# Side-chain replacements in a minibinder against a Sphingopyxis EthD protein

The target is an EthD domain-containing protein from Sphingopyxis, and the sequence used here may be just one domain of it.

Target sequence: MTKHVFMIITEAPSPEEEEAFEAWYVGQHMPDVLAVPGFTAAQRYRLAPDPDLPGAPMRFLTIYEMECDDRTAVMAEVRRRAGTMQMPLFPGDRKSAPTTIFAEAVTDRLLAPTGE

The site has two main parts. One is a helical face, where the small A20, A23 and G27 lie among E16, E17, E19, W24, V26 and Q28. The other runs from the helical R79 and R80 into a largely nonpolar loop that presents A82, G83, T84, M85, P88, L89, F90 and P91.

The binder is a 73-residue miniprotein that starts as: MSERLRRYLEERSPNLRLFFRRGARGGGPADYGAAFRPDKEDIELLKAYFSRRFTPEEKLRRFDEILERRRRQ

Structure prediction before any mutation:
């Protein structure tokens, strides 16, 4: 098995829905993705605002950690579950596809030394 | 238990019924034609529903508090 990350940038369908969207994302969606065999962990981040675009919608980055032999098969299962009772989606129109990035690890995790 | 909580909200809020039906394949044409436009209480209900902090019983109590507040306004 090899280690990978799947990164995705999202925003709520509207500013009024942001709190509900984030609650859904963290409370239901991330657990549903982690239930797909091949995922090992996830963390969600708020992107720093772009100072050149004040008033732009809040965007969030989610990094999913994966350990698998066939990343394409893992993502095919995610697509199969999405929109079913195994992985319900937040309703709403999206103006564009979210930004996604896949990467394969080329090192082990390197940790900062502890301050002993 | 999440199914009981979902059903509880669907029976008491048309907007949340629309929300849940549009999230999974199985809604009818009326569900897809209607815009989801949550008010403040709908947002609070969804935050409670998706919370990882609360037990199902605490969620039900929170739902009742929010719904009672809406009814009094």

On the loop side of the site, F19 and R22 from binder helix 2 meet target P91, while binder G23, A24 and R25 run alongside the target's chain. Binder helix 4 sets I43, L46, K47 and F50 against the helical face, flanked by the binder's loop residues F36, P38 and R52. Every structure and effect described here comes from computational prediction, and none is measured.

## Design 1: G23Y and I43Y

After G23Y and I43Y, the predicted affinity for the target is far lower. In the starting design, binder G23 makes a backbone-to-backbone hydrogen bond with target L89, and binder I43 rests on target A20. With both tyrosines present, the model cannot place the binder reliably. Both contacts suggest a close approach with little room for a ring, although this pair cannot tell us which replacement does the harm. The starting design remains the current lead.

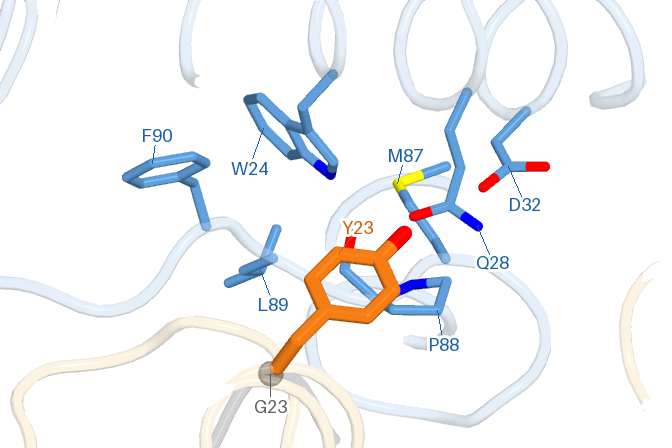
G23Y laid onto the earlier pose, with the old residue in gray, the new side chain in orange and target residues, including W24, P88, L89 and F90, in blue. In every panel, a dashed line is a polar contact in that particular model; the text goes by what most predictions agree on, which may be fewer bonds.

## Design 2: L46A and K47R

The L46A and K47R variant is predicted to show much weaker binding than the current lead. Binder L46 normally covers target A20, while its neighbor K47 lies along target E19 and forms a salt bridge with it. The variant has no dependable pose. Arginine keeps the positive charge, so I suspect the loss of leucine's nonpolar bulk, but the two effects are not separated. Neither replacement is kept.

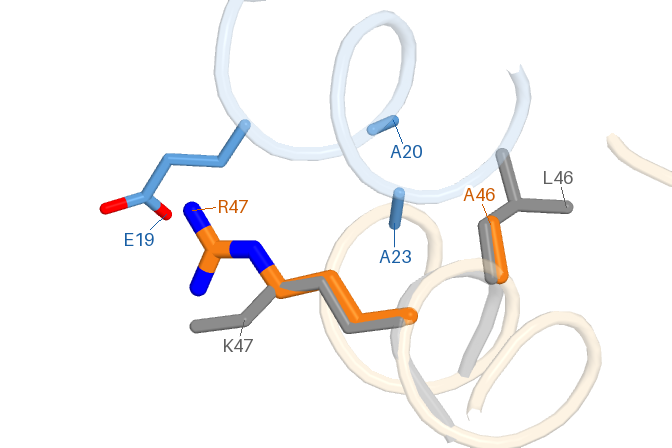
L46A and K47R superimposed on the earlier pose, beside target E19, A20 and A23.

## Design 3: F50E

With F50E, this binder is predicted to grip the target far worse. The phenylalanine reaches from helix 4 onto target A23, W24 and Q28, and with glutamate there the model finds no convincing way to dock the binder. The likely cost is twofold: a broad hydrophobic contact goes, and a carboxylate would have to shed water to occupy the same patch. F50 stays.

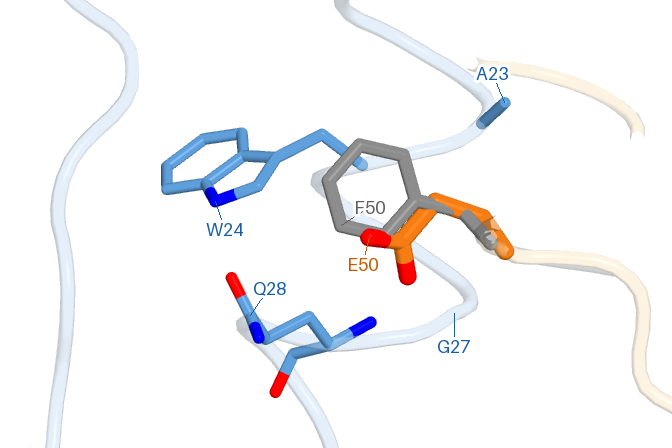
F50E set on the earlier pose, with target A23, W24, G27 and Q28.

## Design 4: R6K and L46I

By the model's reckoning, the R6K and L46I variant is a weaker binder than the current lead. Binder residue 6, in helix 1, only grazes target M85 as either arginine or lysine, and I46 sits on target A20 as leucine does. Binder F36 even picks up a contact with target P91. These contacts do not explain the decline or assign it to either replacement, and the pair is dropped.

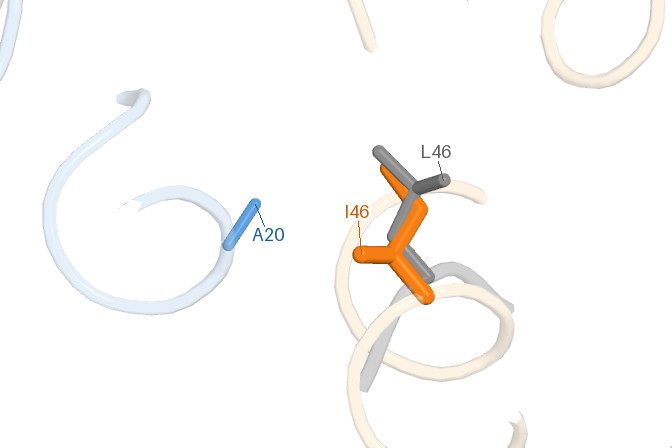
L46I next to target A20.

## Design 5: R25L

After R25L, the computed affinity is about the same. In its binder loop, R25 hydrogen-bonds to the backbone of target A82, pairs main chain to main chain with target G83, and leans against that glycine. Leucine retains only a glancing touch on G83. That so much can go at no clear cost suggests these bonds bring little net gain, as often happens when water can satisfy the same groups. The current lead keeps R25.

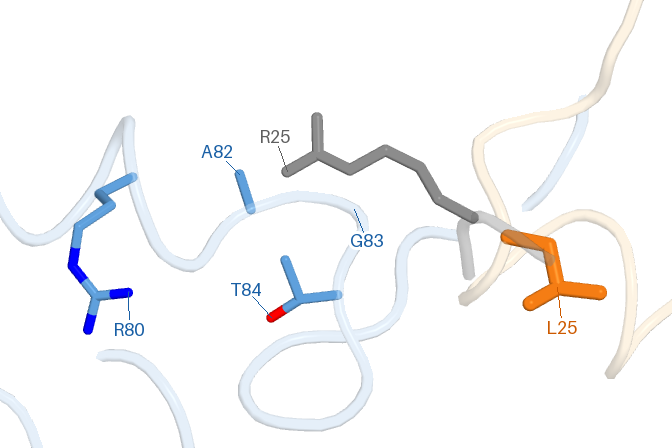
R25L alongside target R80, A82, G83 and T84.

## Design 6: F36Y

The F36Y variant is expected to bind far more weakly than the current lead. Binder F36 lies in a loop against target E17, and with tyrosine the binder's placement becomes uncertain. The only addition is a hydroxyl, which may lack room or a hydrogen-bonding partner, or may disturb the binder's own loop. The contacts cannot decide among these possibilities. Phenylalanine is retained.

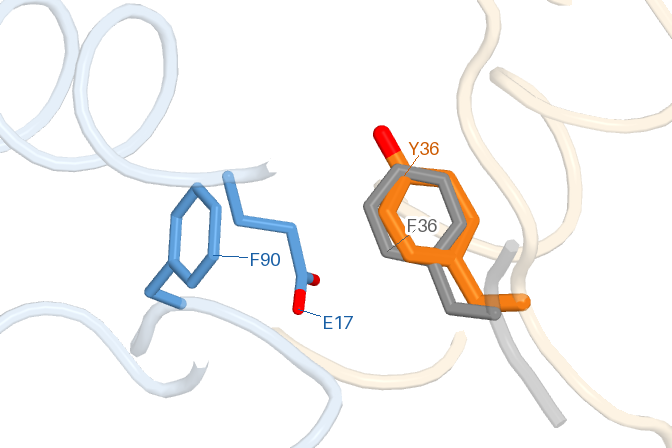
F36Y with target E17 and F90.

## Design 7: A24R

With A24R, the modelled grip on the target is about the same. This binder loop residue contacts target M85 as alanine and still does as arginine, with no new partner. The position evidently accepts a larger side chain, perhaps because arginine can turn its charged end toward solvent, but length alone seems to buy nothing. The replacement is not carried forward.

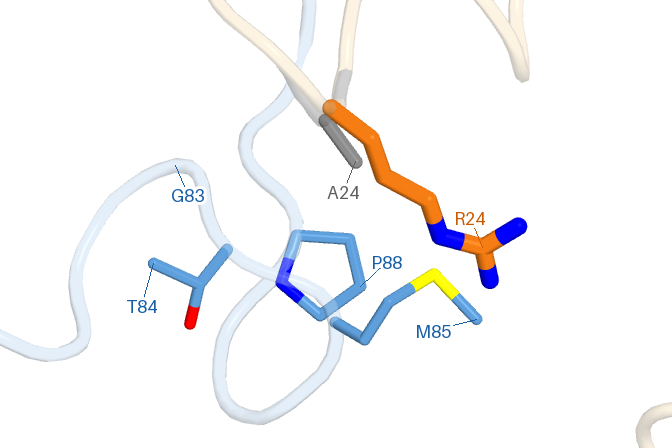
A24R beside target G83, T84, M85 and P88.

## Design 8: I43Y

The model makes the I43Y variant a much weaker binder than the current lead. Isoleucine's contact with target A20 gives way to a complex too uncertain to interpret. Since alanine lets the opposing helix come close, a long, rigid tyrosine probably does not fit. This replacement alone could account for design 1, which leaves the effect of G23Y unknown. I43 stays.

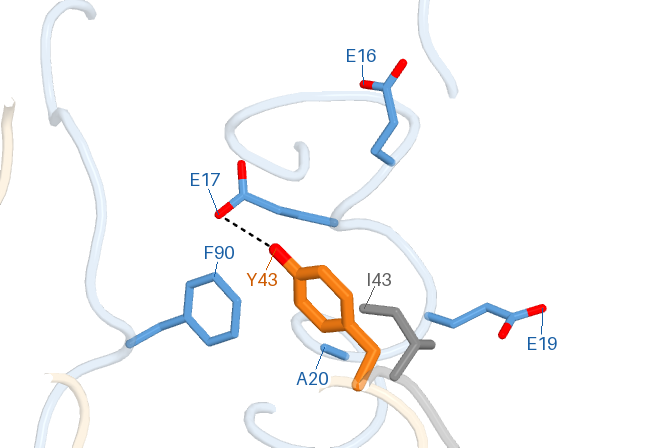
I43Y among target E16, E17, E19, A20 and F90.

## Design 9: R6V

After R6V, the predicted affinity is lower. Binder R6 merely brushes target M85, yet the valine variant has no well-defined pose, and so marginal a contact hardly explains that. Valine is a poor helix former, but the helix-friendly lysine also appears in a variant predicted to be weaker, design 4. Arginine may therefore contribute something of its own, perhaps within the binder's fold, and it remains in place.

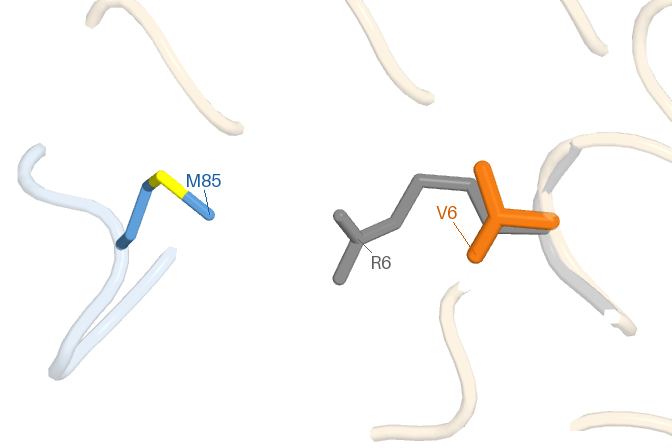
R6V near target M85.

## Design 10: F19Y and R25K

The F19Y and R25K variant is expected to bind far less well than the current lead. Binder F19 nestles against target F90 and P91, and binder R25 bonds to the target backbone at A82 and G83. No trustworthy arrangement emerges with the new residues. Because position 25 tolerates leucine, my suspicion falls on the hydroxyl that tyrosine brings to a nonpolar contact, though F19Y is not tested alone. Both replacements are discarded.

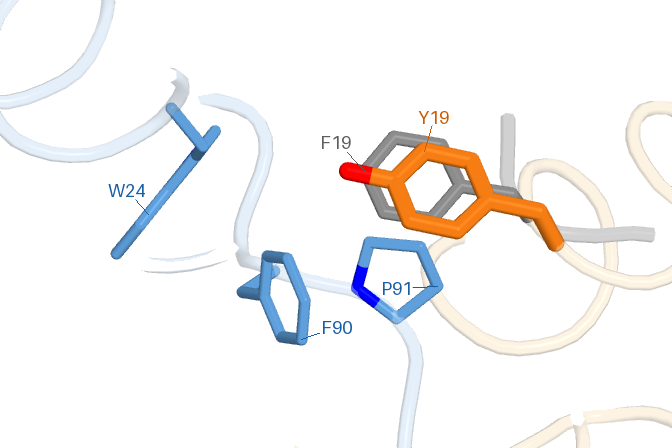
F19Y with target W24, F90 and P91.

## Design 11: R52L

With R52L, this binder is predicted to grip the target better. Binder residue 52 sits in the loop after helix 4 and lies against target V26 and G27 both before and after the change. Valine and glycine offer a charged group no side-chain partner, so leucine plausibly covers the same surface at a lower cost in desolvation. The R52L variant becomes the current lead.

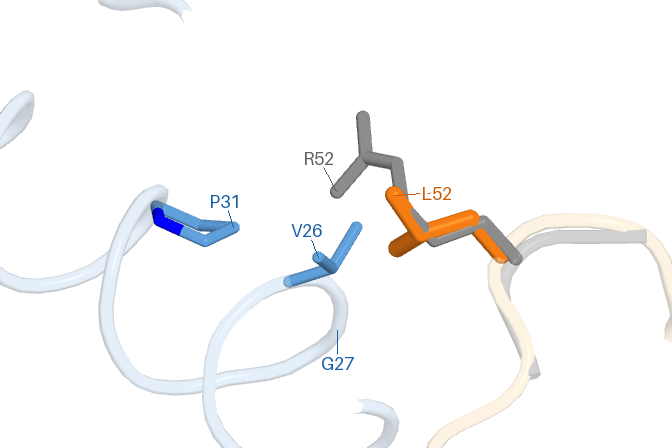
R52L beside target V26, G27 and P31.

## Design 12: A24I and L46I

By the model's reckoning, adding A24I and L46I gives a stronger binder than the current lead. Where binder A24 reaches only target M85, isoleucine spreads across T84, M85 and P88. Next door, binder R25 recovers the packing against target G83 seen in the starting design, while I46 maintains the contact with target A20.

The broader coverage makes position 24 the tempting explanation, especially as L46I also occurs in design 4, which is predicted to be weaker. Still, neither replacement is isolated, so the gain belongs to the pair. Both join R52L in the current lead.

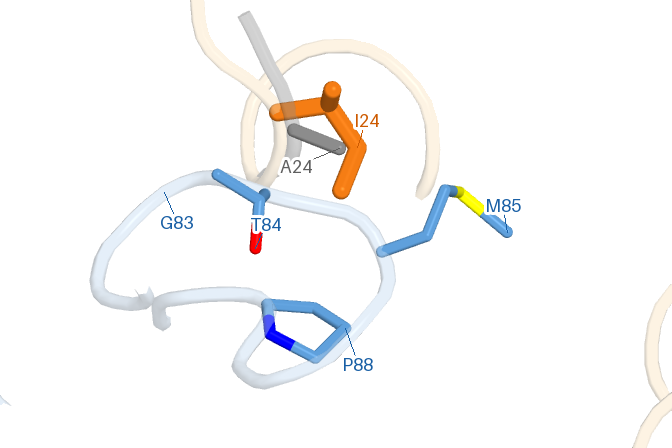
A24I with target G83, T84, M85 and P88.

## Design 13: I24T

After I24T, the modelled affinity is lower. Threonine touches the same target residues as isoleucine, namely T84, M85 and P88. Both side chains branch at the beta carbon, but threonine is smaller and carries a hydroxyl. Taken with the neutral result for arginine, this suggests that the target loop rewards nonpolar bulk more than branching or reach alone. I24 is kept.

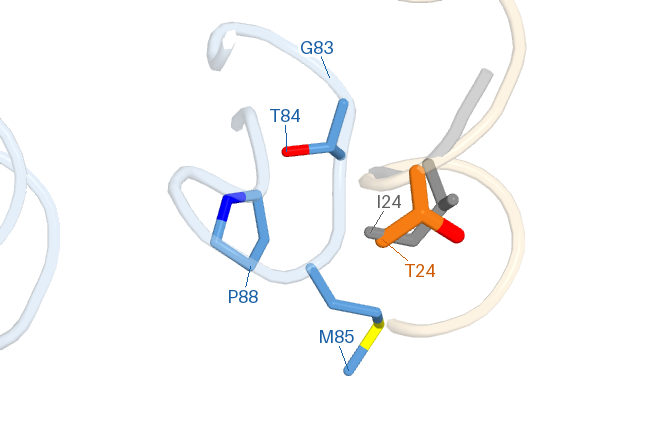
I24T with target G83, T84, M85 and P88.

## Design 14: R22E and F50I

The R22E and F50I variant is expected to show far weaker binding than the current lead. Binder R22 ordinarily lies on target P91, and binder F50 on target A23, W24 and Q28, whereas the variant cannot be positioned with any assurance. Isoleucine may be too short to stand in for the ring, and a charge reversal may be unwelcome near a fairly acidic target. Either or both could be responsible, and neither is adopted.

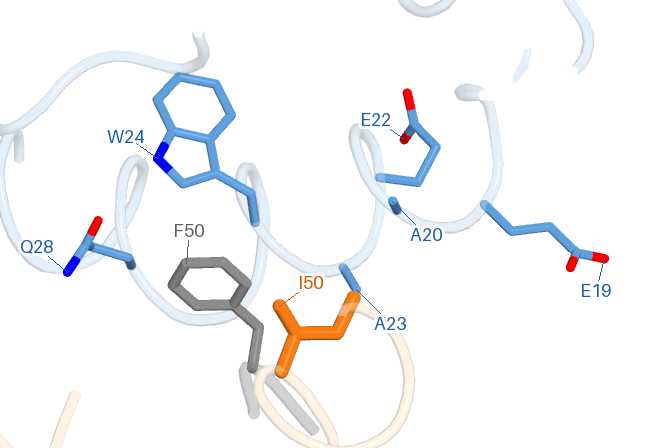
F50I overlaid on the earlier pose, with target residues including A23, W24 and Q28.

## Design 15: R22K

With R22K, the computed grip on the target improves. Lysine rests against target P91 from binder helix 2 just as arginine does, so the contacts leave the gain unexplained. One possibility is that its methylene chain suits the proline ring while its smaller charged end is easier to accommodate. R22K enters the current lead alongside A24I, L46I and R52L.

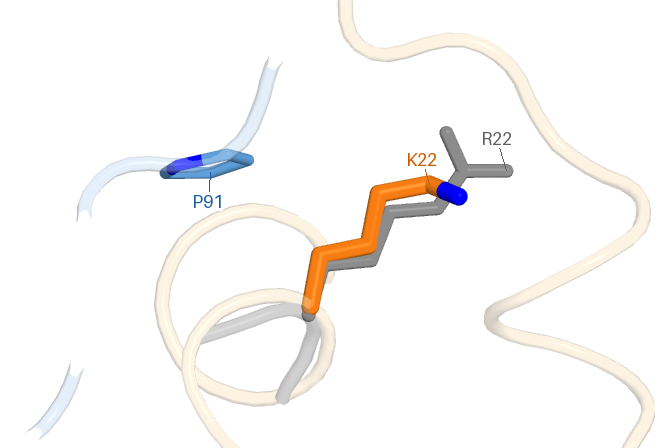
R22K next to target P91.

## Design 16: K47W and F50L

In the model's estimate, the K47W and F50L variant is a much weaker binder than the current lead. By this stage binder K47 lies against target A23 as well as E19 and still makes its salt bridge, while binder F50 covers target A23, W24 and Q28. The variant yields no credible complex. Tryptophan cannot form the ion pair, and leucine lacks phenylalanine's flat face, so each has a plausible cost that this design cannot separate. Both are left behind.

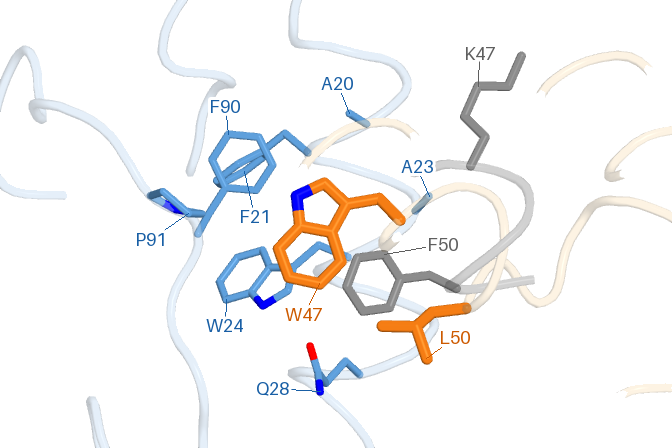
K47W and F50L placed on the earlier pose, with target residues including A20, A23, W24 and Q28.

## The design with R22K, A24I, L46I and R52L

The best design overall is design 15. It is predicted to bind far better than the starting design, and its interface is modelled with confidence.

Final sequence: MSERLRRYLEERSPNLRLFFRKGIRGGGPADYGAAFRPDKEDIELIKAYFSLRFTPEEKLRRFDEILERRRRQ

Several contacts have shifted along the way. Binder F36 now rests on target P91 in place of E17, binder I43 reaches target E17 as well as A20, and binder R25 adds a hydrogen bond to the backbone of target R80. Binder L52 now sits only on target G27.

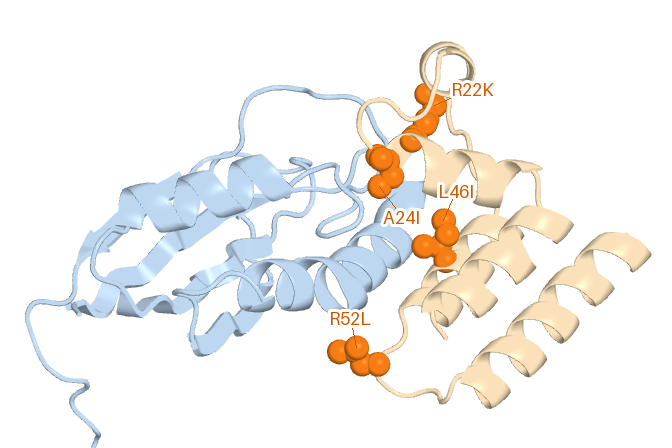
The whole final complex, with the target in pale blue, the binder in pale orange and the side chains introduced by R22K, A24I, L46I and R52L as orange spheres.

## What this target wants from a binder

Along the target's helical face, the predictions favor aliphatic side chains at binder positions 43 and 46 over A20, phenylalanine at 50 over A23, W24 and Q28, and leucine in preference to arginine at 52 near G27. Binder P38 covers target E17, and binder K47 supplies the salt bridge to target E19. Every variant that loses F50 or K47 is predicted to bind much more weakly, although only F50E is tested alone.

Along the target's loop, the favored arrangement has binder F19 against F90 and P91, with binder F36 and a lysine at 22 also on P91. Binder G23 bonds to the backbone of target L89, and a nonpolar isoleucine at 24 covers target T84, M85 and P88. Position 25 looks more forgiving than its hydrogen bonds would suggest.

The predictions argue against tyrosine at binder positions 36 and 43, and less certainly at 19. They also disfavor glutamate at 50, threonine in place of isoleucine at 24, and valine in place of R6. Overall, they favor keeping the binder's interface phenylalanines and making modest changes of shape and polarity around them.